The binder covered a patch of a CENP-V/GFA domain-containing protein from Paracoccaceae where strands, loops and short helical stretches meet. This surface mixed methionine, proline and tryptophan side chains with charged groups and exposed backbone. The binder was a 63-residue minibinder that faced it mainly with its first and third helices.

Target sequence: MTTLRTYPGACFCGAVRFEVDGDLSHGTMRCNCRFCRKMRYWEMRLPDPDGLRILSGAQAIAITPSQHPLGEGEAMQHAFCQSCGTRLWTKGNIAEMGGRVTLVFVPALEDVAIDELLAAPVHYANGAENDWWHAPADTAHL

Starting binder sequence: NRDAEKLYFAEALIDNPGDLEKARELYKKAKESGDEVLVNYVKFYIVYYYGIPPDDDFWKEFQ

All structures and outcomes here were computed, not measured, with each edit's effect inferred from a model's assessment of the interface.

## Trial 1: E11D and F44P

Together, E11D and F44P were predicted to be deleterious. The binder's Glu11 had only grazed the target, but its Phe44 had nestled among target residues Met29, Arg45, Met97 and Trp133. The variant could not be placed with confidence. Proline probably cost both the aromatic contacts and the regular shape of helix 3, though the edits were not separated. The starting design remained the current lead.

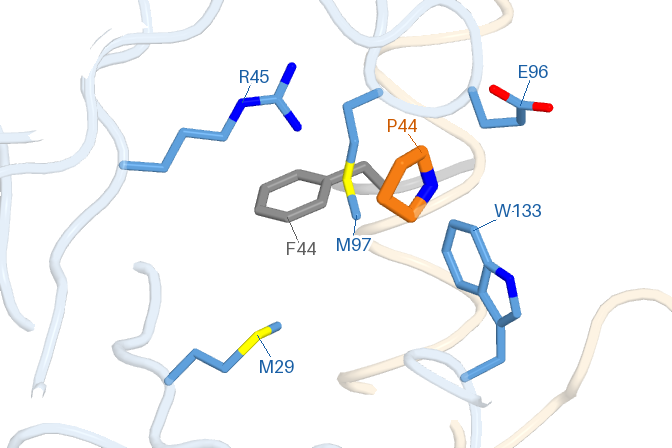
F44P beside target Met29, Arg45, Met97 and Trp133, with the old side chain in gray, the new one in orange and target residues in blue. In every panel, a dashed line is a polar contact in that particular model; the text counts only contacts that most of the models share.

## Trial 2: V37M and Y49T

The prediction for V37M with Y49T was neutral, so neither was kept. On binder helix 3, Met37 retained valine's contacts with target Ala95 and Gly98 and also reached Gly99. The binder's Thr49 stayed against target His26, as tyrosine had, and hydrogen-bonded to its backbone. Extra contacts did not add up to a better design.

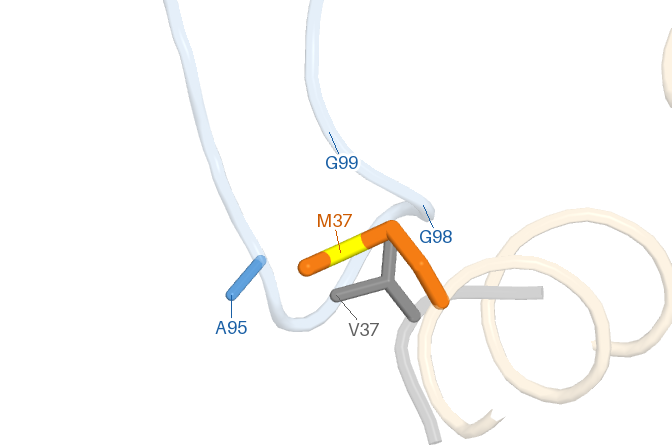
V37M beside target Ala95, Gly98 and Gly99.

## Trial 3: Y45L and Y49L

Y45L and Y49L were predicted to be deleterious as a pair. These helix 3 tyrosines had rested on target Pro47 and His26, respectively, and with leucines no reliable pose emerged. Leucine, which has neither a ring nor a polar group, may have been a poor match for this partly polar surface.

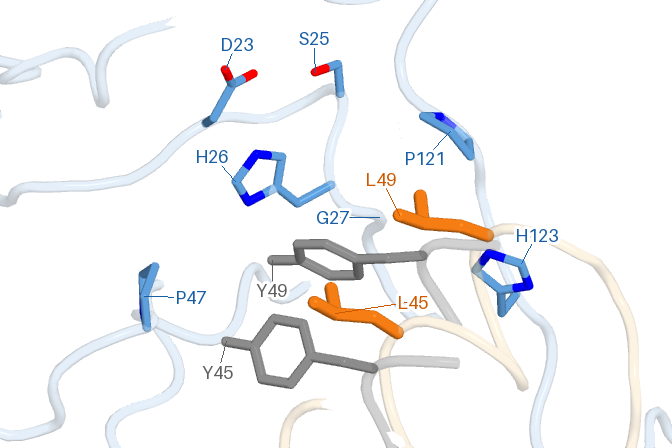
Y45L and Y49L near target His26, Gly27, Pro47 and His123.

## Trial 4: D15F and K43V

Combining D15F with K43V was also predicted to be deleterious. Asp15, on binder helix 1, had brushed the target's N-terminus, while Lys43, on helix 3, lay against target Trp133. The variant's placement was uncertain. Valine is shorter than lysine and less suited to a helix, which could explain the result, but either edit might have been responsible.

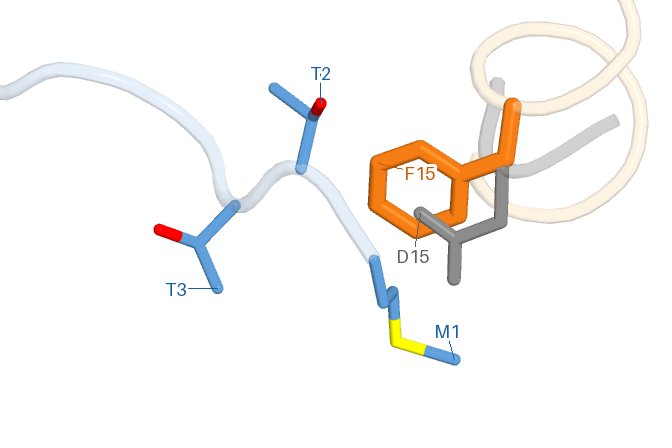
D15F near target Met1, Thr2 and Thr3.

## Trial 5: Y41I and Y48E

Y41I plus Y48E came out as deleterious in the prediction. On binder helix 3, Tyr41 had touched target Arg45 and Gly98 and hydrogen-bonded to the Pro47 backbone. The binder's Tyr48 had met target Met29 and His123, with hydrogen bonds to His123 and the Trp132 backbone. No convincing pose remained, plausibly because both rings were lost and a charge arrived beside a methionine.

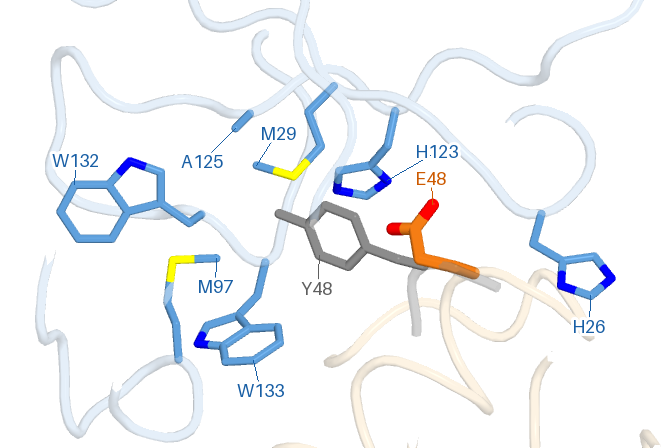
Y48E, laid onto the earlier design's pose, near target Met29, His123, Trp132 and Trp133.

## Trial 6: Y45D

On its own, Y45D was predicted to be beneficial and gave a new current lead. The tyrosine on binder helix 3 had leaned on target Pro47. Aspartate instead formed a salt bridge with target Arg45 and a hydrogen bond with target His26. This spot apparently suited a small, negatively charged partner better than a large ring.

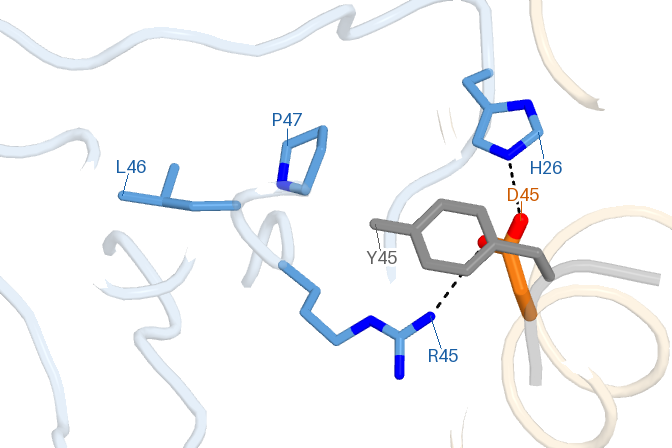
Y45D among target His26, Arg45 and Pro47.

## Trial 7: L7Y and Y48A

L7Y with Y48A was predicted to be deleterious. Binder residue 7, on helix 1, moved from target Asp48 to Thr2, Thr3 and Leu4, while the binder's Ala48 scarcely reached target Met29, where tyrosine had sat. The whole binder shifted, and its Asp3 lost a salt bridge to target Arg100. Adding bulk on one helix while removing it from the other may have unsettled the fit.

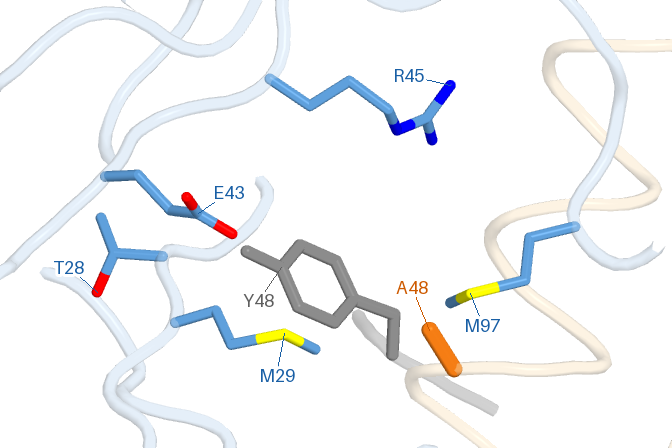
Y48A near target Met29, Arg45 and Met97.

## Trial 8: E11F and V37L

E11F and V37L were predicted to be beneficial, and both joined Y45D in the current lead. On binder helix 1, Phe11 kept glutamate's contact with target Leu4 and added Pro47. On helix 3, Leu37 covered target Ala95 as well as Gly98. Fuller nonpolar coverage is a likely explanation, although neither edit could be credited alone.

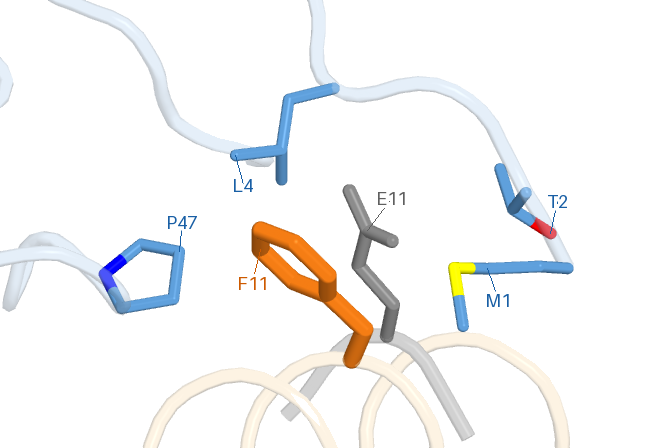
E11F beside target Leu4 and Pro47.

## Trial 9: I14R

The single edit I14R was predicted to be deleterious. Ile14, on binder helix 1, had touched target Asp23, His26 and Pro47. Arginine gained a salt bridge to Asp23 but left Pro47, as did the binder's Ala10 and Phe11. The new charge pair seemingly could not make up for uncovering that proline.

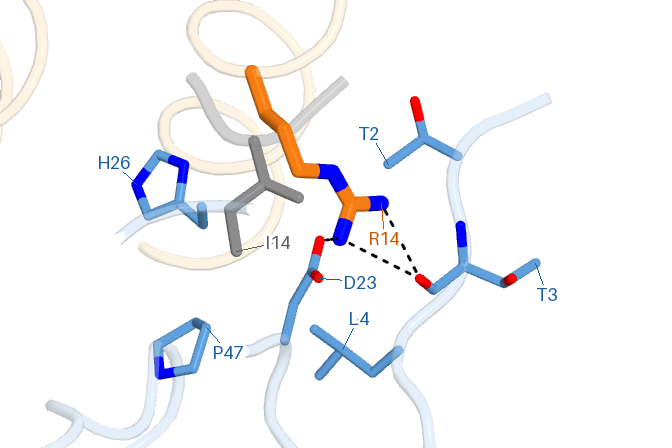
I14R near target Thr2, Asp23, His26 and Pro47.

## Trial 10: A10Y

A deleterious effect was also predicted for A10Y. The tyrosine, on binder helix 1, kept alanine's contact with target Pro47 and hydrogen-bonded to target His26. However, the binder's Phe11 and Ile14 both lost touch with Pro47, suggesting that the large ring made its contacts at its neighbors' expense.

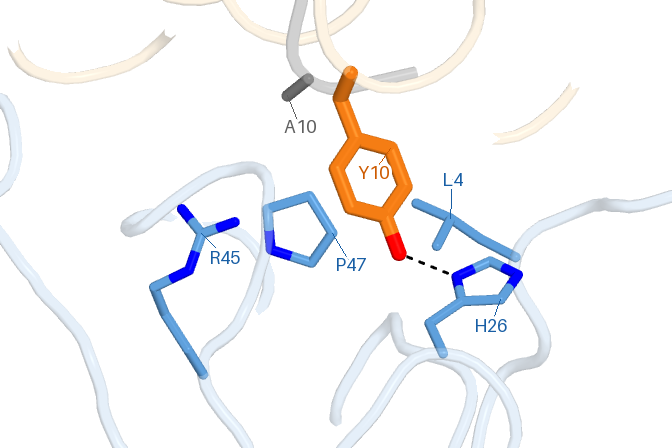
A10Y among target Leu4, His26, Arg45 and Pro47.

## Trial 11: F11P

F11P was predicted to be strongly deleterious. The binder's Phe11 had spanned target Leu4 and Pro47, and the variant had no dependable pose. Proline removed the ring and, lacking a backbone NH to donate, probably disrupted helix 1 too.

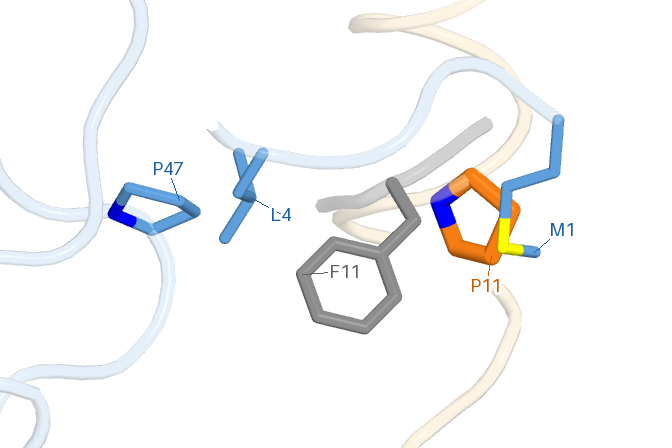
F11P, laid onto the earlier design's pose, near target Met1, Leu4 and Pro47.

## Trial 12: I14V and Y49E

Pairing I14V with Y49E was predicted to be deleterious. The binder's Val14 kept isoleucine's partners and added target Leu4. Its Glu49 stayed by target His26 and Gly27, hydrogen-bonding to the glycine backbone, but lacked tyrosine's contacts with target Arg45 and His123. That shorter reach may have mattered, though the valine could have contributed.

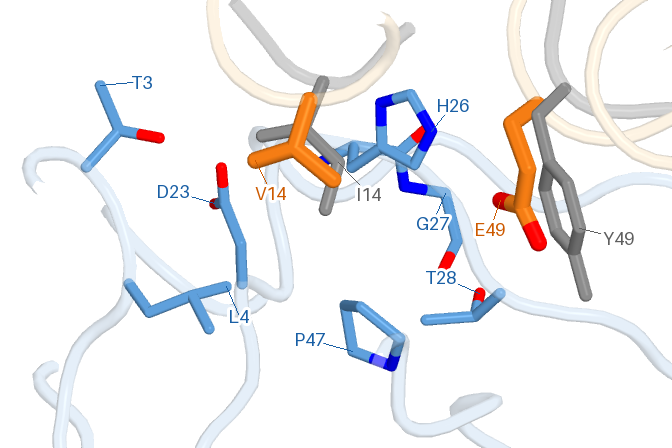
I14V and Y49E near target Leu4, Asp23, His26, Gly27 and Pro47.

## Trial 13: D3N, A10Y, I14R and D55E

The combination of D3N, A10Y, I14R and D55E was predicted to be beneficial, and all were carried into the current lead. On binder helix 1, Asp3 had lacked a steady partner, whereas Asn3 hydrogen-bonded to target Asp48 and Asp50, plausibly because it was no longer repelled. The binder's Tyr10 extended beyond target Pro47 to Leu4 and His26, and its Arg14 gave up Pro47 but formed a salt bridge with target Asp23. In a binder loop, the longer Glu55 turned a glancing contact with target His134 into a hydrogen bond.

A10Y and I14R had each been unfavorable alone. They may have complemented each other, with tyrosine covering the proline that arginine left, or the other edits may have outweighed their cost.

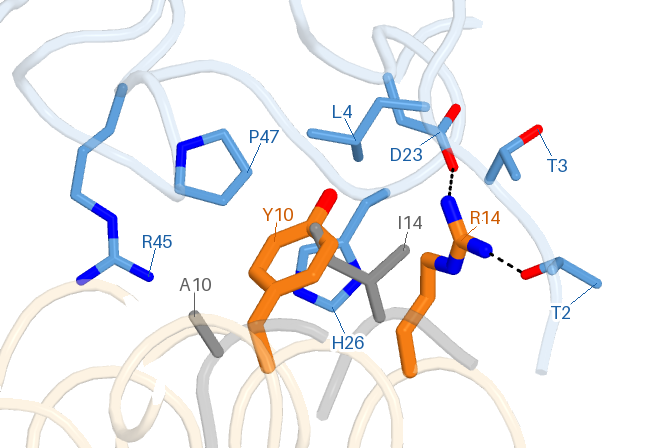
A10Y and I14R beside target Leu4, Asp23, His26 and Pro47.

## Trial 14: Y10A and A12F

Y10A with A12F was predicted to be severely deleterious. Back as alanine, binder residue 10 kept target Pro47 but lost Leu4 and His26, and the binder's Arg14 also left His26. Binder residue 12, on the same helix, had no steady target contact in either form. Tyr10 may have become important in this setting, but Phe12 could also have disturbed the binder's own fold.

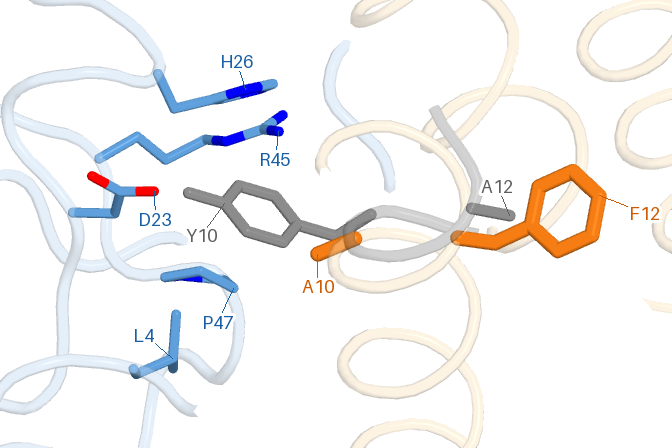
Y10A and A12F, shown with target Leu4, Asp23, His26 and Pro47.

## Trial 15: D15S, L37S, Y41I and V47I

Taken together, D15S, L37S, Y41I and V47I were predicted to be deleterious. The binder's Ser15 gained a hydrogen bond to the target Met1 backbone, and its Ile47 touched target Trp133 as valine had. Its Ser37 traded leucine's coverage of target Ala95, Gly98 and Gly99 for a hydrogen bond to the Gly98 backbone. Its Ile41 kept target Arg45 and reached Met97 but lost the bond to the Pro47 backbone. The losses at binder positions 37 and 41 seemed the likeliest causes.

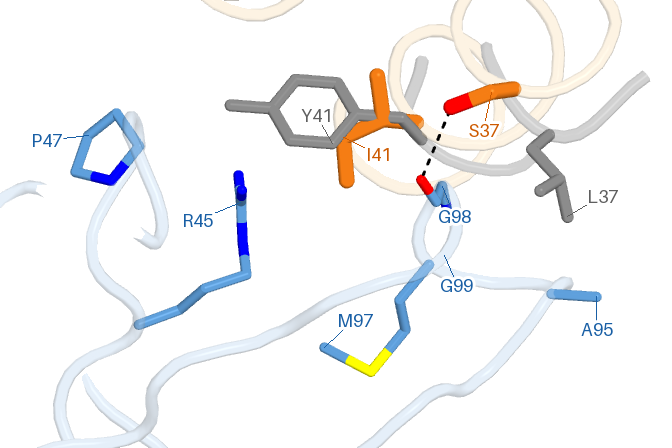
L37S and Y41I near target Arg45, Pro47, Ala95, Met97 and Gly98.

## Trial 16: P53K

P53K was predicted to be neutral and was not kept. This proline in a binder loop had only skimmed target Trp133 and His134, and lysine found no lasting partner. The position appeared to contribute little to the interface.

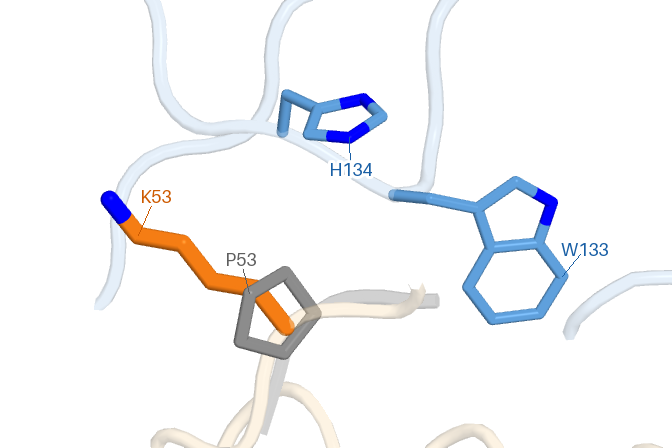
P53K near target Trp133 and His134.

## Trial 17: L7V and D45L

For L7V with D45L, the predicted effect was strongly deleterious. The binder's Val7 kept leucine's contacts with target Pro47 and Asp48, but its Leu45 lost the salt bridge to target Arg45 and found no replacement. Given the earlier gain from Y45D alone, the missing charge was the likelier cause, although valine may also have weakened helix 1.

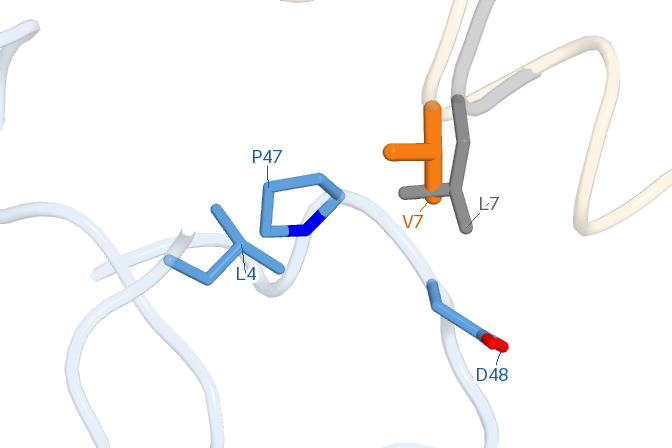
L7V beside target Leu4, Pro47 and Asp48.

## Trial 18: L7F, F11S, N40H and E55M

L7F, F11S, N40H and E55M were jointly predicted to be highly deleterious. The binder's Ser11 lost phenylalanine's hold on target Thr2, Thr3 and Leu4, while its residue 7 moved from target Pro47 and Asp48 to Leu4. On helix 3, residue 40 switched its hydrogen bonding from the backbone of target Ala95 to those of Met97 and Arg100. The binder's Met55 touched target Trp133 instead of bonding to His134. The pose shifted and the binder's Asn3 lost its hydrogen bonds, so no single edit could be blamed.

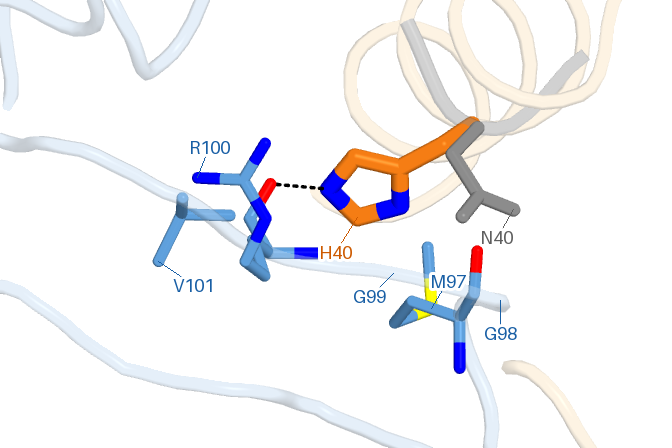
N40H, with the old binder laid onto the new pose, near target Met97, Gly98, Gly99 and Arg100.

## Trial 19: Y48M

Y48M was predicted to be neutral, leaving the current lead unchanged. Like tyrosine, the binder's Met48 lay against target Met29 and His123 and bonded to His123 through its own backbone. The hydrogen bond to the target Trp132 backbone vanished without evident cost, suggesting that nonpolar bulk mattered more here than the hydroxyl.

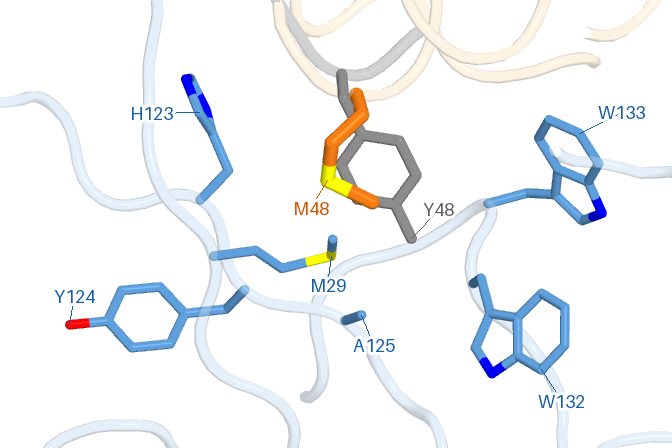
Y48M among target Met29, His123, Trp132 and Trp133.

## The resulting design

The best design came from trial 13 and was predicted to be far better than the start, with a confidently modelled interface. It carried D3N, A10Y, E11F, I14R, V37L, Y45D and D55E.

Final binder sequence: NRNAEKLYFYFALRDNPGDLEKARELYKKAKESGDELLVNYVKFDIVYYYGIPPEDDFWKEFQ

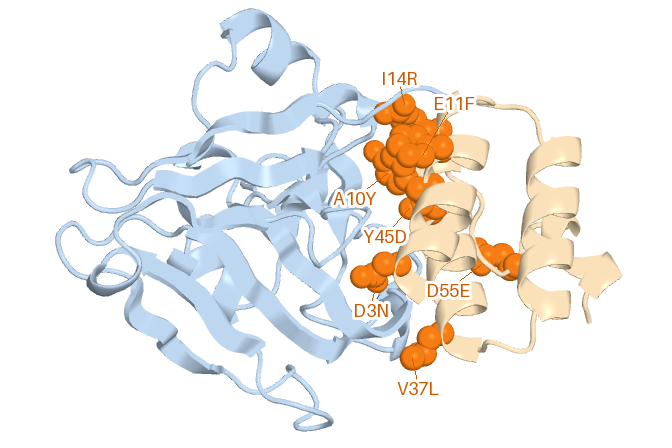
The whole final complex, with the target in pale blue, the binder in pale orange and side chains that differ from the start as orange spheres.

On binder helix 3, the predictions favored aspartate at position 45, opposite target Arg45, the only gain traced to a single edit. Around it they favored substantial, mostly nonpolar side chains: Phe44 against target Met29 and Met97, tyrosine or methionine at 48, and Leu37 over target Ala95 and Gly98. The binder's Tyr41 and Tyr49 also seemed worth keeping, though the evidence came from combined edits and threonine at 49 was tolerated in one pairing.

On binder helix 1, they favored Phe11 near target Leu4 and continued coverage of target Pro47. The binder's Tyr10 and Arg14 were favored only as part of a set, with an uncharged Asn3 facing the target's aspartates and Glu55 reaching from the loop to target His134. The predictions argued against proline in either contact helix, leucine at binder position 45, and swapping well-seated bulky residues for small or charged ones where a new polar bond comes at the expense of nonpolar coverage.